# Editing a nanobody against a putative Rhizobium/Agrobacterium membrane protein

A lysine on one of the target's helices stood out at this site, offering a positive charge on a surface otherwise rich in aspartates. The target was a putative membrane protein from the Rhizobium/Agrobacterium group, possibly just one domain of it, and the binder was a nanobody. All structures and outcomes here were computed, so they are plausible predictions that no experiment has checked.

Target sequence: MFEIASSRLAIQRGDEATRAFAQQMVTDHQKTTDELKGLHASGKVKTPLPATMTPYQQSMLDKLNGLQGADFSTQYHADQESVHEDAVDLFKRYGDEGDNADLKAWAAVTRPALEHHLQMAKDLNK

Starting nanobody: DVQLVESGGGLVQAGGSLRVSCAASGRSISDYAMGWFRQAPGKEREFVAAISRTGRSTYYADSVKGRFTISRDSAKNTVYLQMNSLKPEDTAVYYCAAQIGGANNVRSLERLYDYWGQGTQVTVSS

Numbering runs sequentially along each chain, without an antibody scheme. The lysine was target Lys63, and the binder's CDR3 met it through Ile100, Leu112 and Asp114. In the same loop, Arg111 paired with target Asp71. From CDR2, Arg53 reached target Tyr56 and Asp86, while Arg56 paired with target Asp86 and Asp89.

Each trial edited the best design so far, called the incumbent, and was compared with it.

## Trial 1: Gln99 to Pro and Gly101 to Glu

When Gln99 to Pro and Gly101 to Glu were introduced into CDR3, predicted binding declined. Gln99 had only grazed target Lys63 and Gln75, and Gly101 lay near target Tyr56, Met60, Gln75 and Asp79. The variant could not be placed reliably. Proline may have constrained the loop, or glutamate may have been crowded and repelled by Asp79.

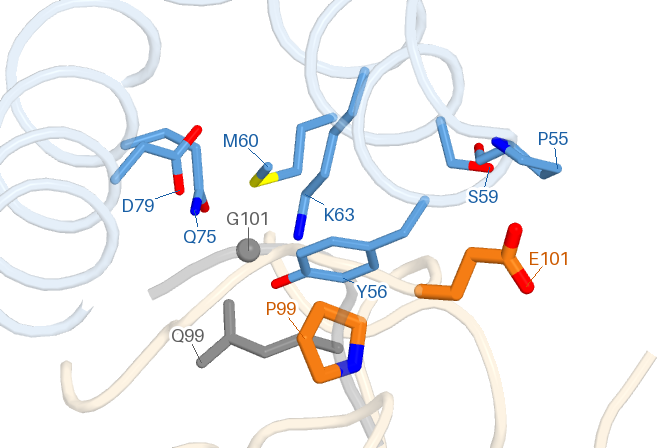
Gln99 to Pro and Gly101 to Glu, laid onto the earlier pose near target Tyr56, Lys63, Gln75 and Asp79, with old side chains gray, new ones orange and target residues blue. Only one of the repeated predictions is pictured each time, with dashes for its possible hydrogen bonds; a bond that most other predictions lack is treated as absent in the text.

## Trial 2: Asp31 to Trp and Gln99 to Asn

Asp31 to Trp with Gln99 to Asn left the nanobody a stronger predicted binder. In CDR1, Asp31 had hardly reached target Tyr56, whereas tryptophan rested against both Pro55 and Tyr56, rings that suit a broad aromatic partner. Asn99 turned glutamine's glancing contacts into hydrogen bonds with target Lys63 and Gln75.

Binder Arg53 also gained a hydrogen bond to target Ser82. Binder Ile100 picked up target Tyr56 and switched its backbone hydrogen bond from Lys63 to Gln75. Either edit or both could have supplied the gain, and both were carried forward.

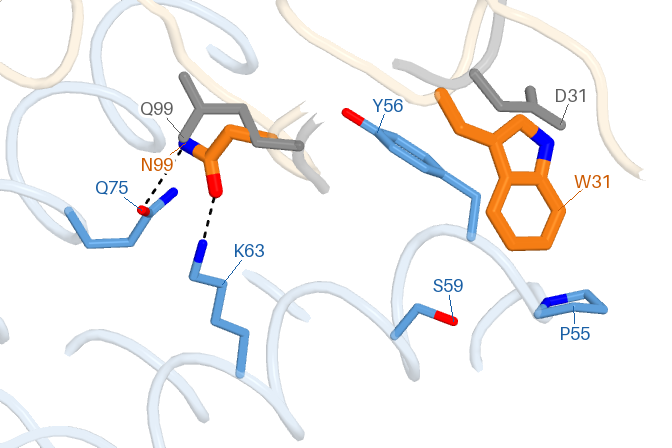
Asp31 to Trp and Gln99 to Asn, with target Pro55, Tyr56, Lys63 and Gln75.

## Trial 3: Trp31 to Glu and Arg111 to Ser

According to the prediction, the variant with Trp31 to Glu and Arg111 to Ser bound worse than the incumbent. No dependable pose emerged. The edits removed the ring lying against target Pro55 and Tyr56 and the charge paired with target Asp71, and either loss could have mattered.

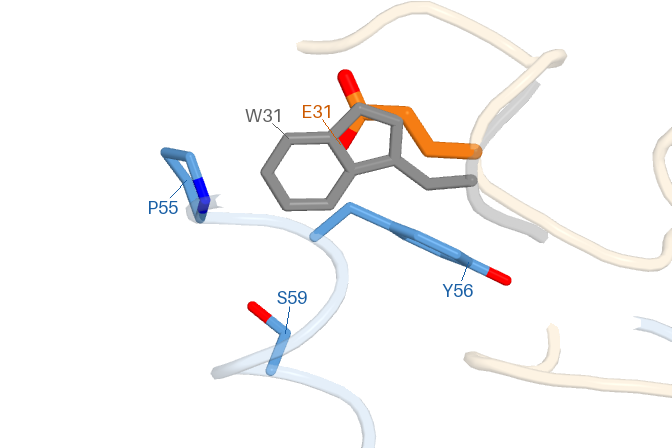
Trp31 to Glu beside target Pro55, Tyr56 and Ser59.

## Trial 4: Trp31 to Glu and Arg111 to Met

With Trp31 to Glu and Arg111 to Met in the incumbent, modelled binding fell sharply. Methionine resembles arginine's greasy stem but cannot form its salt bridge to target Asp71. It fared worse than serine had alongside the same Glu31, though with both poses uncertain, the contacts could not say why.

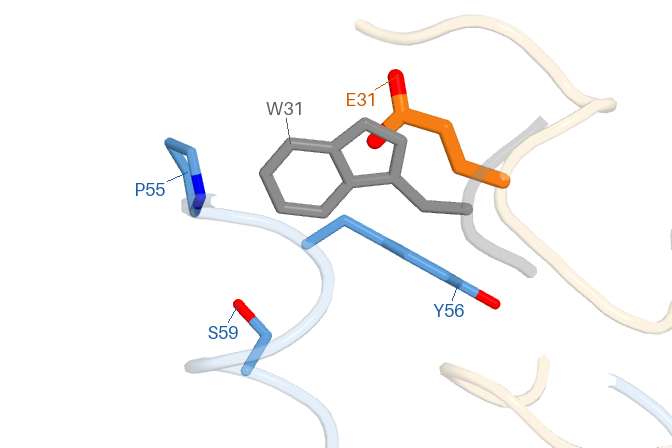
Trp31 to Glu, shown with target Pro55, Tyr56 and Ser59.

## Trial 5: Asn99 to His

Asn99 to His made the nanobody a weaker binder in the model. Histidine kept the hydrogen bond to target Lys63 but lost the one to Gln75. Hydrogen bonds from binder Arg53 to target Ser82, the Ile100 backbone to target Gln75, and Asn104 to target Glu81 also disappeared. The bulkier ring probably could not reproduce the small amide's bridging geometry.

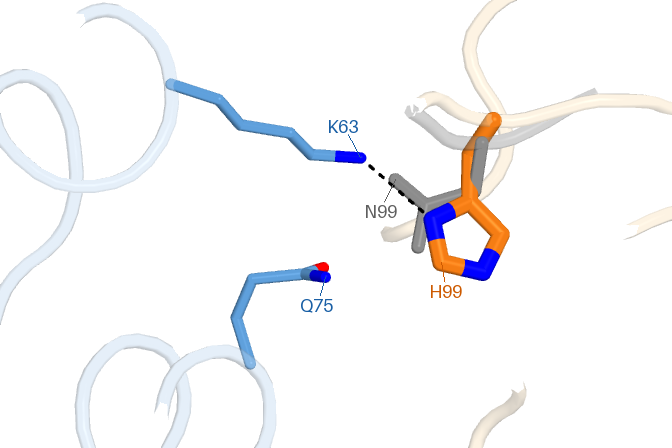
Asn99 to His next to target Lys63 and Gln75.

## Trial 6: Trp31 to Thr and Ile100 to Leu

The variant carrying Trp31 to Thr and Ile100 to Leu was predicted to bind less well than the incumbent. Its placement was unresolved. Threonine offers much less surface to target Pro55 and Tyr56. Ile100 had nestled among target Tyr56, Ser59, Met60 and Lys63, and leucine, though equally large, branches differently. Neither explanation was isolated.

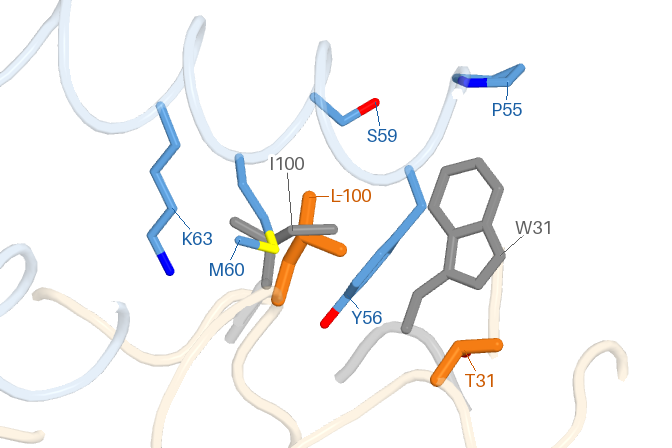
Trp31 to Thr and Ile100 to Leu, with target Pro55, Tyr56, Ser59, Met60 and Lys63.

## Trial 7: Gly101 to Arg

When Gly101 to Arg was introduced, predicted binding dropped steeply. Glycine had sat close to target Tyr56, Met60 and Asp79, and arginine yielded no trustworthy pose despite the nearby acid. Together with the earlier glutamate variant, this suggested that the position lacked room for a long side chain of either charge, or needed glycine's backbone freedom.

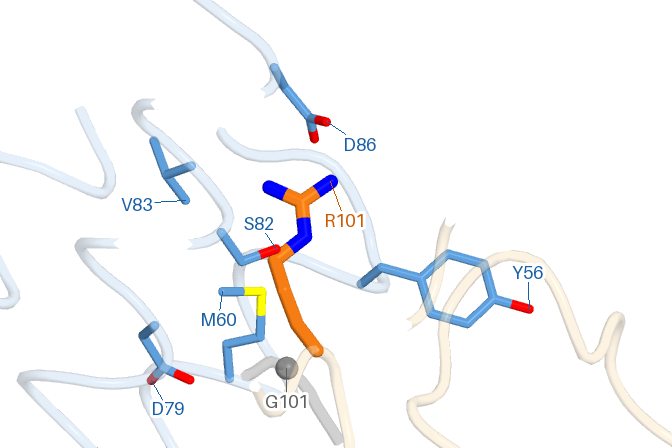
Gly101 to Arg among target Tyr56, Met60, Asp79, Ser82 and Asp86.

## Trial 8: Asn104 to Arg

Asn104 to Arg, in CDR3, left the nanobody about as good a predicted binder as before. Arginine replaced a hydrogen bond to target Glu81 with a salt bridge and stayed against target Asn125. However, binder Arg53 lost its hydrogen bond to target Ser82, and binder Asn105 lost its bond to the Asn125 backbone. The changes may have cancelled, and the edit was not kept.

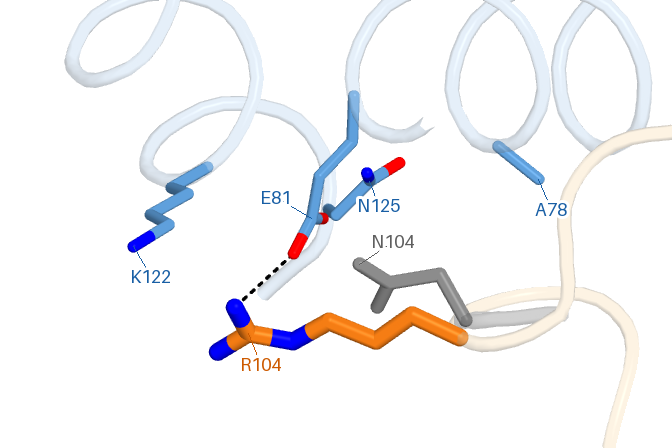
Asn104 to Arg near target Ala78, Glu81, Lys122 and Asn125.

## Trial 9: Ile100 to Phe and Leu112 to Met

By the model's estimate, the Ile100 to Phe and Leu112 to Met variant bound worse than the incumbent. Leu112 had lain against target Leu67, Asp71 and Thr74, with its backbone hydrogen bonded to Lys63, while Ile100 occupied the patch around target Met60. Both replacements were hydrophobic, yet no clear pose was found, hinting that shape mattered at one or both positions.

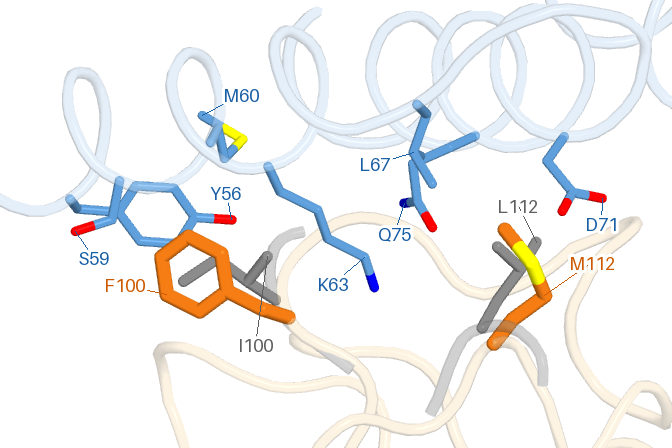
Ile100 to Phe and Leu112 to Met, with target Tyr56, Met60, Lys63, Leu67 and Asp71.

## Trial 10: Ser57 to Ala and Asn104 to Arg

When Ser57 to Ala and Asn104 to Arg were introduced together, computed binding held steady. In CDR2, Ser57 had only brushed target Glu85, and alanine made no lasting contact. Arg104 again paired with target Glu81, while binder Val106 came away from target Thr74. The serine's hydroxyl appeared dispensable, but neither edit was kept.

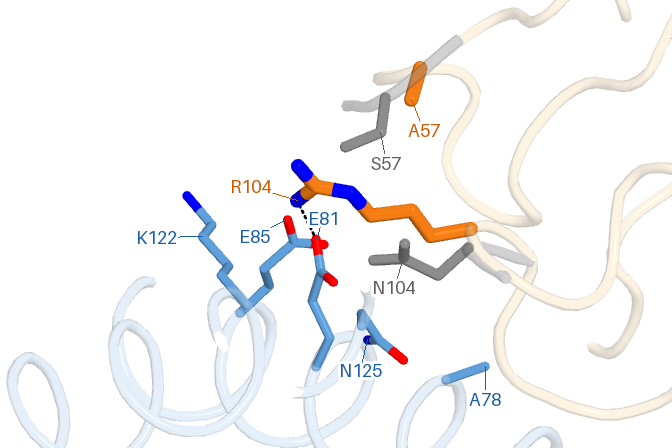
Ser57 to Ala and Asn104 to Arg, with target Glu81, Glu85 and Asn125.

## Trial 11: Ala103 to Asp

Ala103 to Asp left predicted binding essentially unchanged. Both side chains merely skimmed target Ala78, so this CDR3 position was probably open enough to tolerate a charge. Binder Asp114 settled against target Lys63 and binder Leu109 left target Thr74. The incumbent stayed.

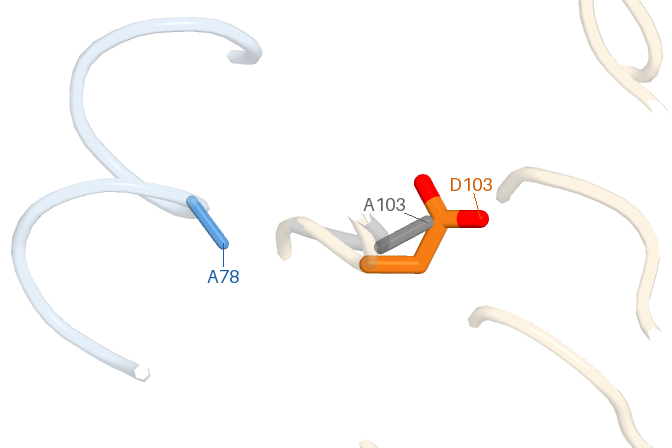
Ala103 to Asp beside target Ala78.

## Trial 12: Arg56 to Lys and Ala103 to Met

According to the prediction, the variant with Arg56 to Lys and Ala103 to Met bound better than the incumbent. By this stage binder Arg56 only leaned on target Glu85, having lost its starting salt bridges, and lysine restored the pairing with target Asp89. Met103 hydrogen bonded to target Asn125 through its backbone, which alanine had not done.

Binder Asn104 moved from target Glu81 and Asn125 to Thr74, which binder Val106 left. The new salt bridge or the shifted loop could explain the gain. Both edits were carried forward.

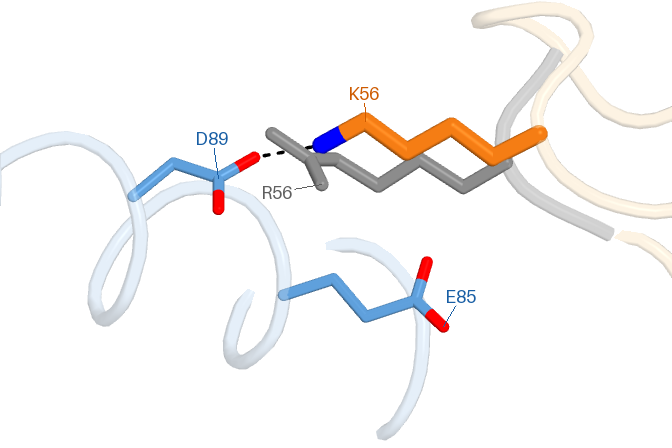
Arg56 to Lys near target Glu85 and Asp89.

## Trial 13: Asn104 to Gly

With Asn104 to Gly in the incumbent, predicted binding improved. Asparagine had rested on target Thr74, whereas glycine only grazed Ala78 and Asn125. Binder Val106 now met target Gln75 and Asp114 sat against target Lys63, although Met103 lost its backbone bond and Leu109 left Thr74.

Since arginine here had earlier brought no net gain, side-chain contacts at this position may have been worth less than letting the loop relax. The glycine was kept.

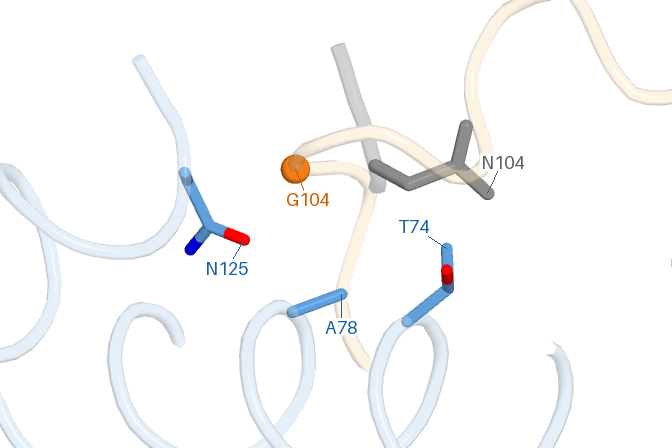
Asn104 to Gly, with target Thr74, Ala78 and Asn125.

## Trial 14: Gly102 to Ser and Arg111 to Lys

Gly102 to Ser with Arg111 to Lys left the nanobody a much weaker predicted binder. Gly102 had hydrogen bonded to target Asp79 through its backbone. Serine bonded to Asp79 too, touched Ala78 and reached the backbone of both, while Lys111 preserved the salt bridge to target Asp71. These contacts did not explain the decline, though loop strain or the loss of arginine's broad charged tip might have.

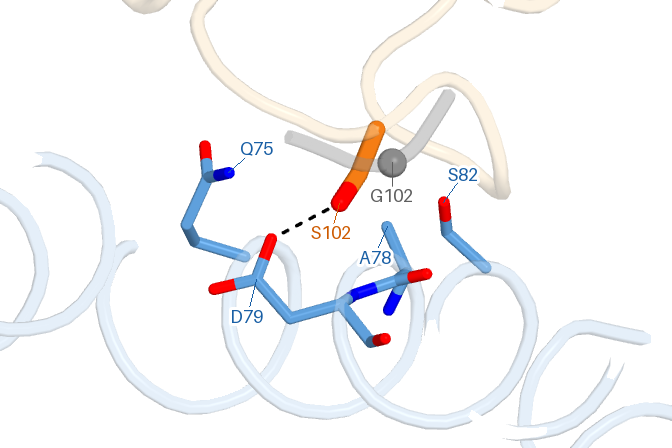
Gly102 to Ser near target Gln75, Ala78, Asp79 and Ser82.

## Trial 15: Asn105 to Asp and Asp114 to Tyr

The variant with Asn105 to Asp and Asp114 to Tyr was expected to bind far worse than the incumbent. Asn105 had rested on target Asn125, but aspartate only hovered near Thr74, Asn125 and Lys126. Tyr114 still touched target Lys63 without the salt bridge, and binder Leu112 lost target Thr74. The broken charge pair was a plausible cause, though it was not tested alone.

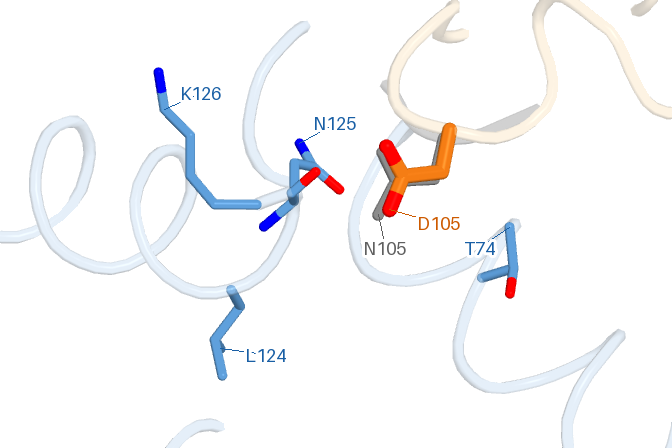
Asn105 to Asp among target Thr74, Leu124, Asn125 and Lys126.

## Trial 16: Asn99 to Arg

When Asn99 to Arg was introduced, modelled binding declined severely. Arginine kept a hydrogen bond to target Gln75 but put its positive charge beside Lys63. Binder Ile100 lost target Tyr56 and moved its backbone bond from Gln75 back to Lys63, and binder Arg53 lost target Ser82. As with histidine, extra bulk probably disturbed the fit, this time with repulsion added.

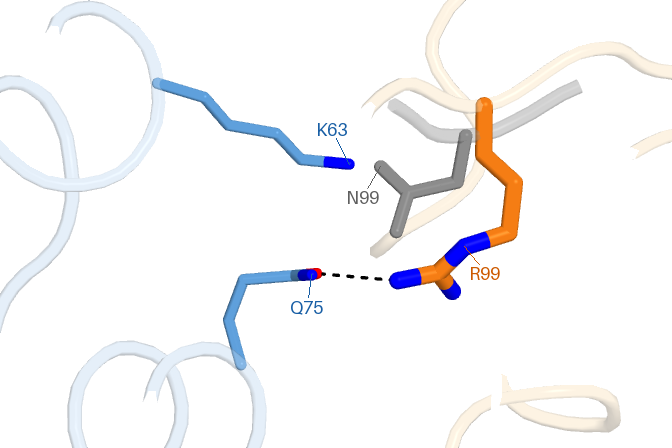
Asn99 to Arg next to target Lys63 and Gln75.

## The resulting design

The best design was the incumbent from trial 13, carrying Asp31 to Trp, Arg56 to Lys, Gln99 to Asn, Ala103 to Met and Asn104 to Gly. It was predicted to bind far better than the start, with moderate confidence in the modelled interface.

Final nanobody: DVQLVESGGGLVQAGGSLRVSCAASGRSISWYAMGWFRQAPGKEREFVAAISRTGKSTYYADSVKGRFTISRDSAKNTVYLQMNSLKPEDTAVYYCAANIGGMGNVRSLERLYDYWGQGTQVTVSS

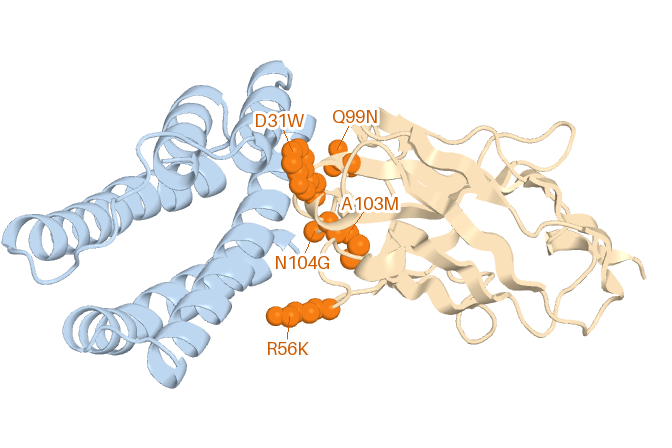
The final complex, with the target pale blue, the binder pale orange and side chains that differ from the start as orange spheres.

## What this target wants from a binder

The predictions favored surrounding target Lys63 with compatible partners: a small neutral amide at binder position 99 that also reached Gln75, an acid at 114, and the backbone of Leu112. For packing, they favored a broad aromatic at binder 31 against target Pro55 and Tyr56, isoleucine at 100 beside target Met60, and leucine at 112 against target Leu67. Positive side chains met the target's acids, with binder Arg53 at Asp86, Lys56 at Asp89 and Arg111 at Asp71. Several of these preferences rested on paired edits, and Arg53 was never varied.

Within CDR3, the predictions favored glycine at 101, 102 and 104, with 102 the least certain, while 103 looked tolerant. They argued against bulk or positive charge at 99, long side chains at 101, and giving up the charges at 111 and 114. They also gave no support to adding contacts for their own sake, since a new salt bridge at 104 changed little and removing that side chain helped.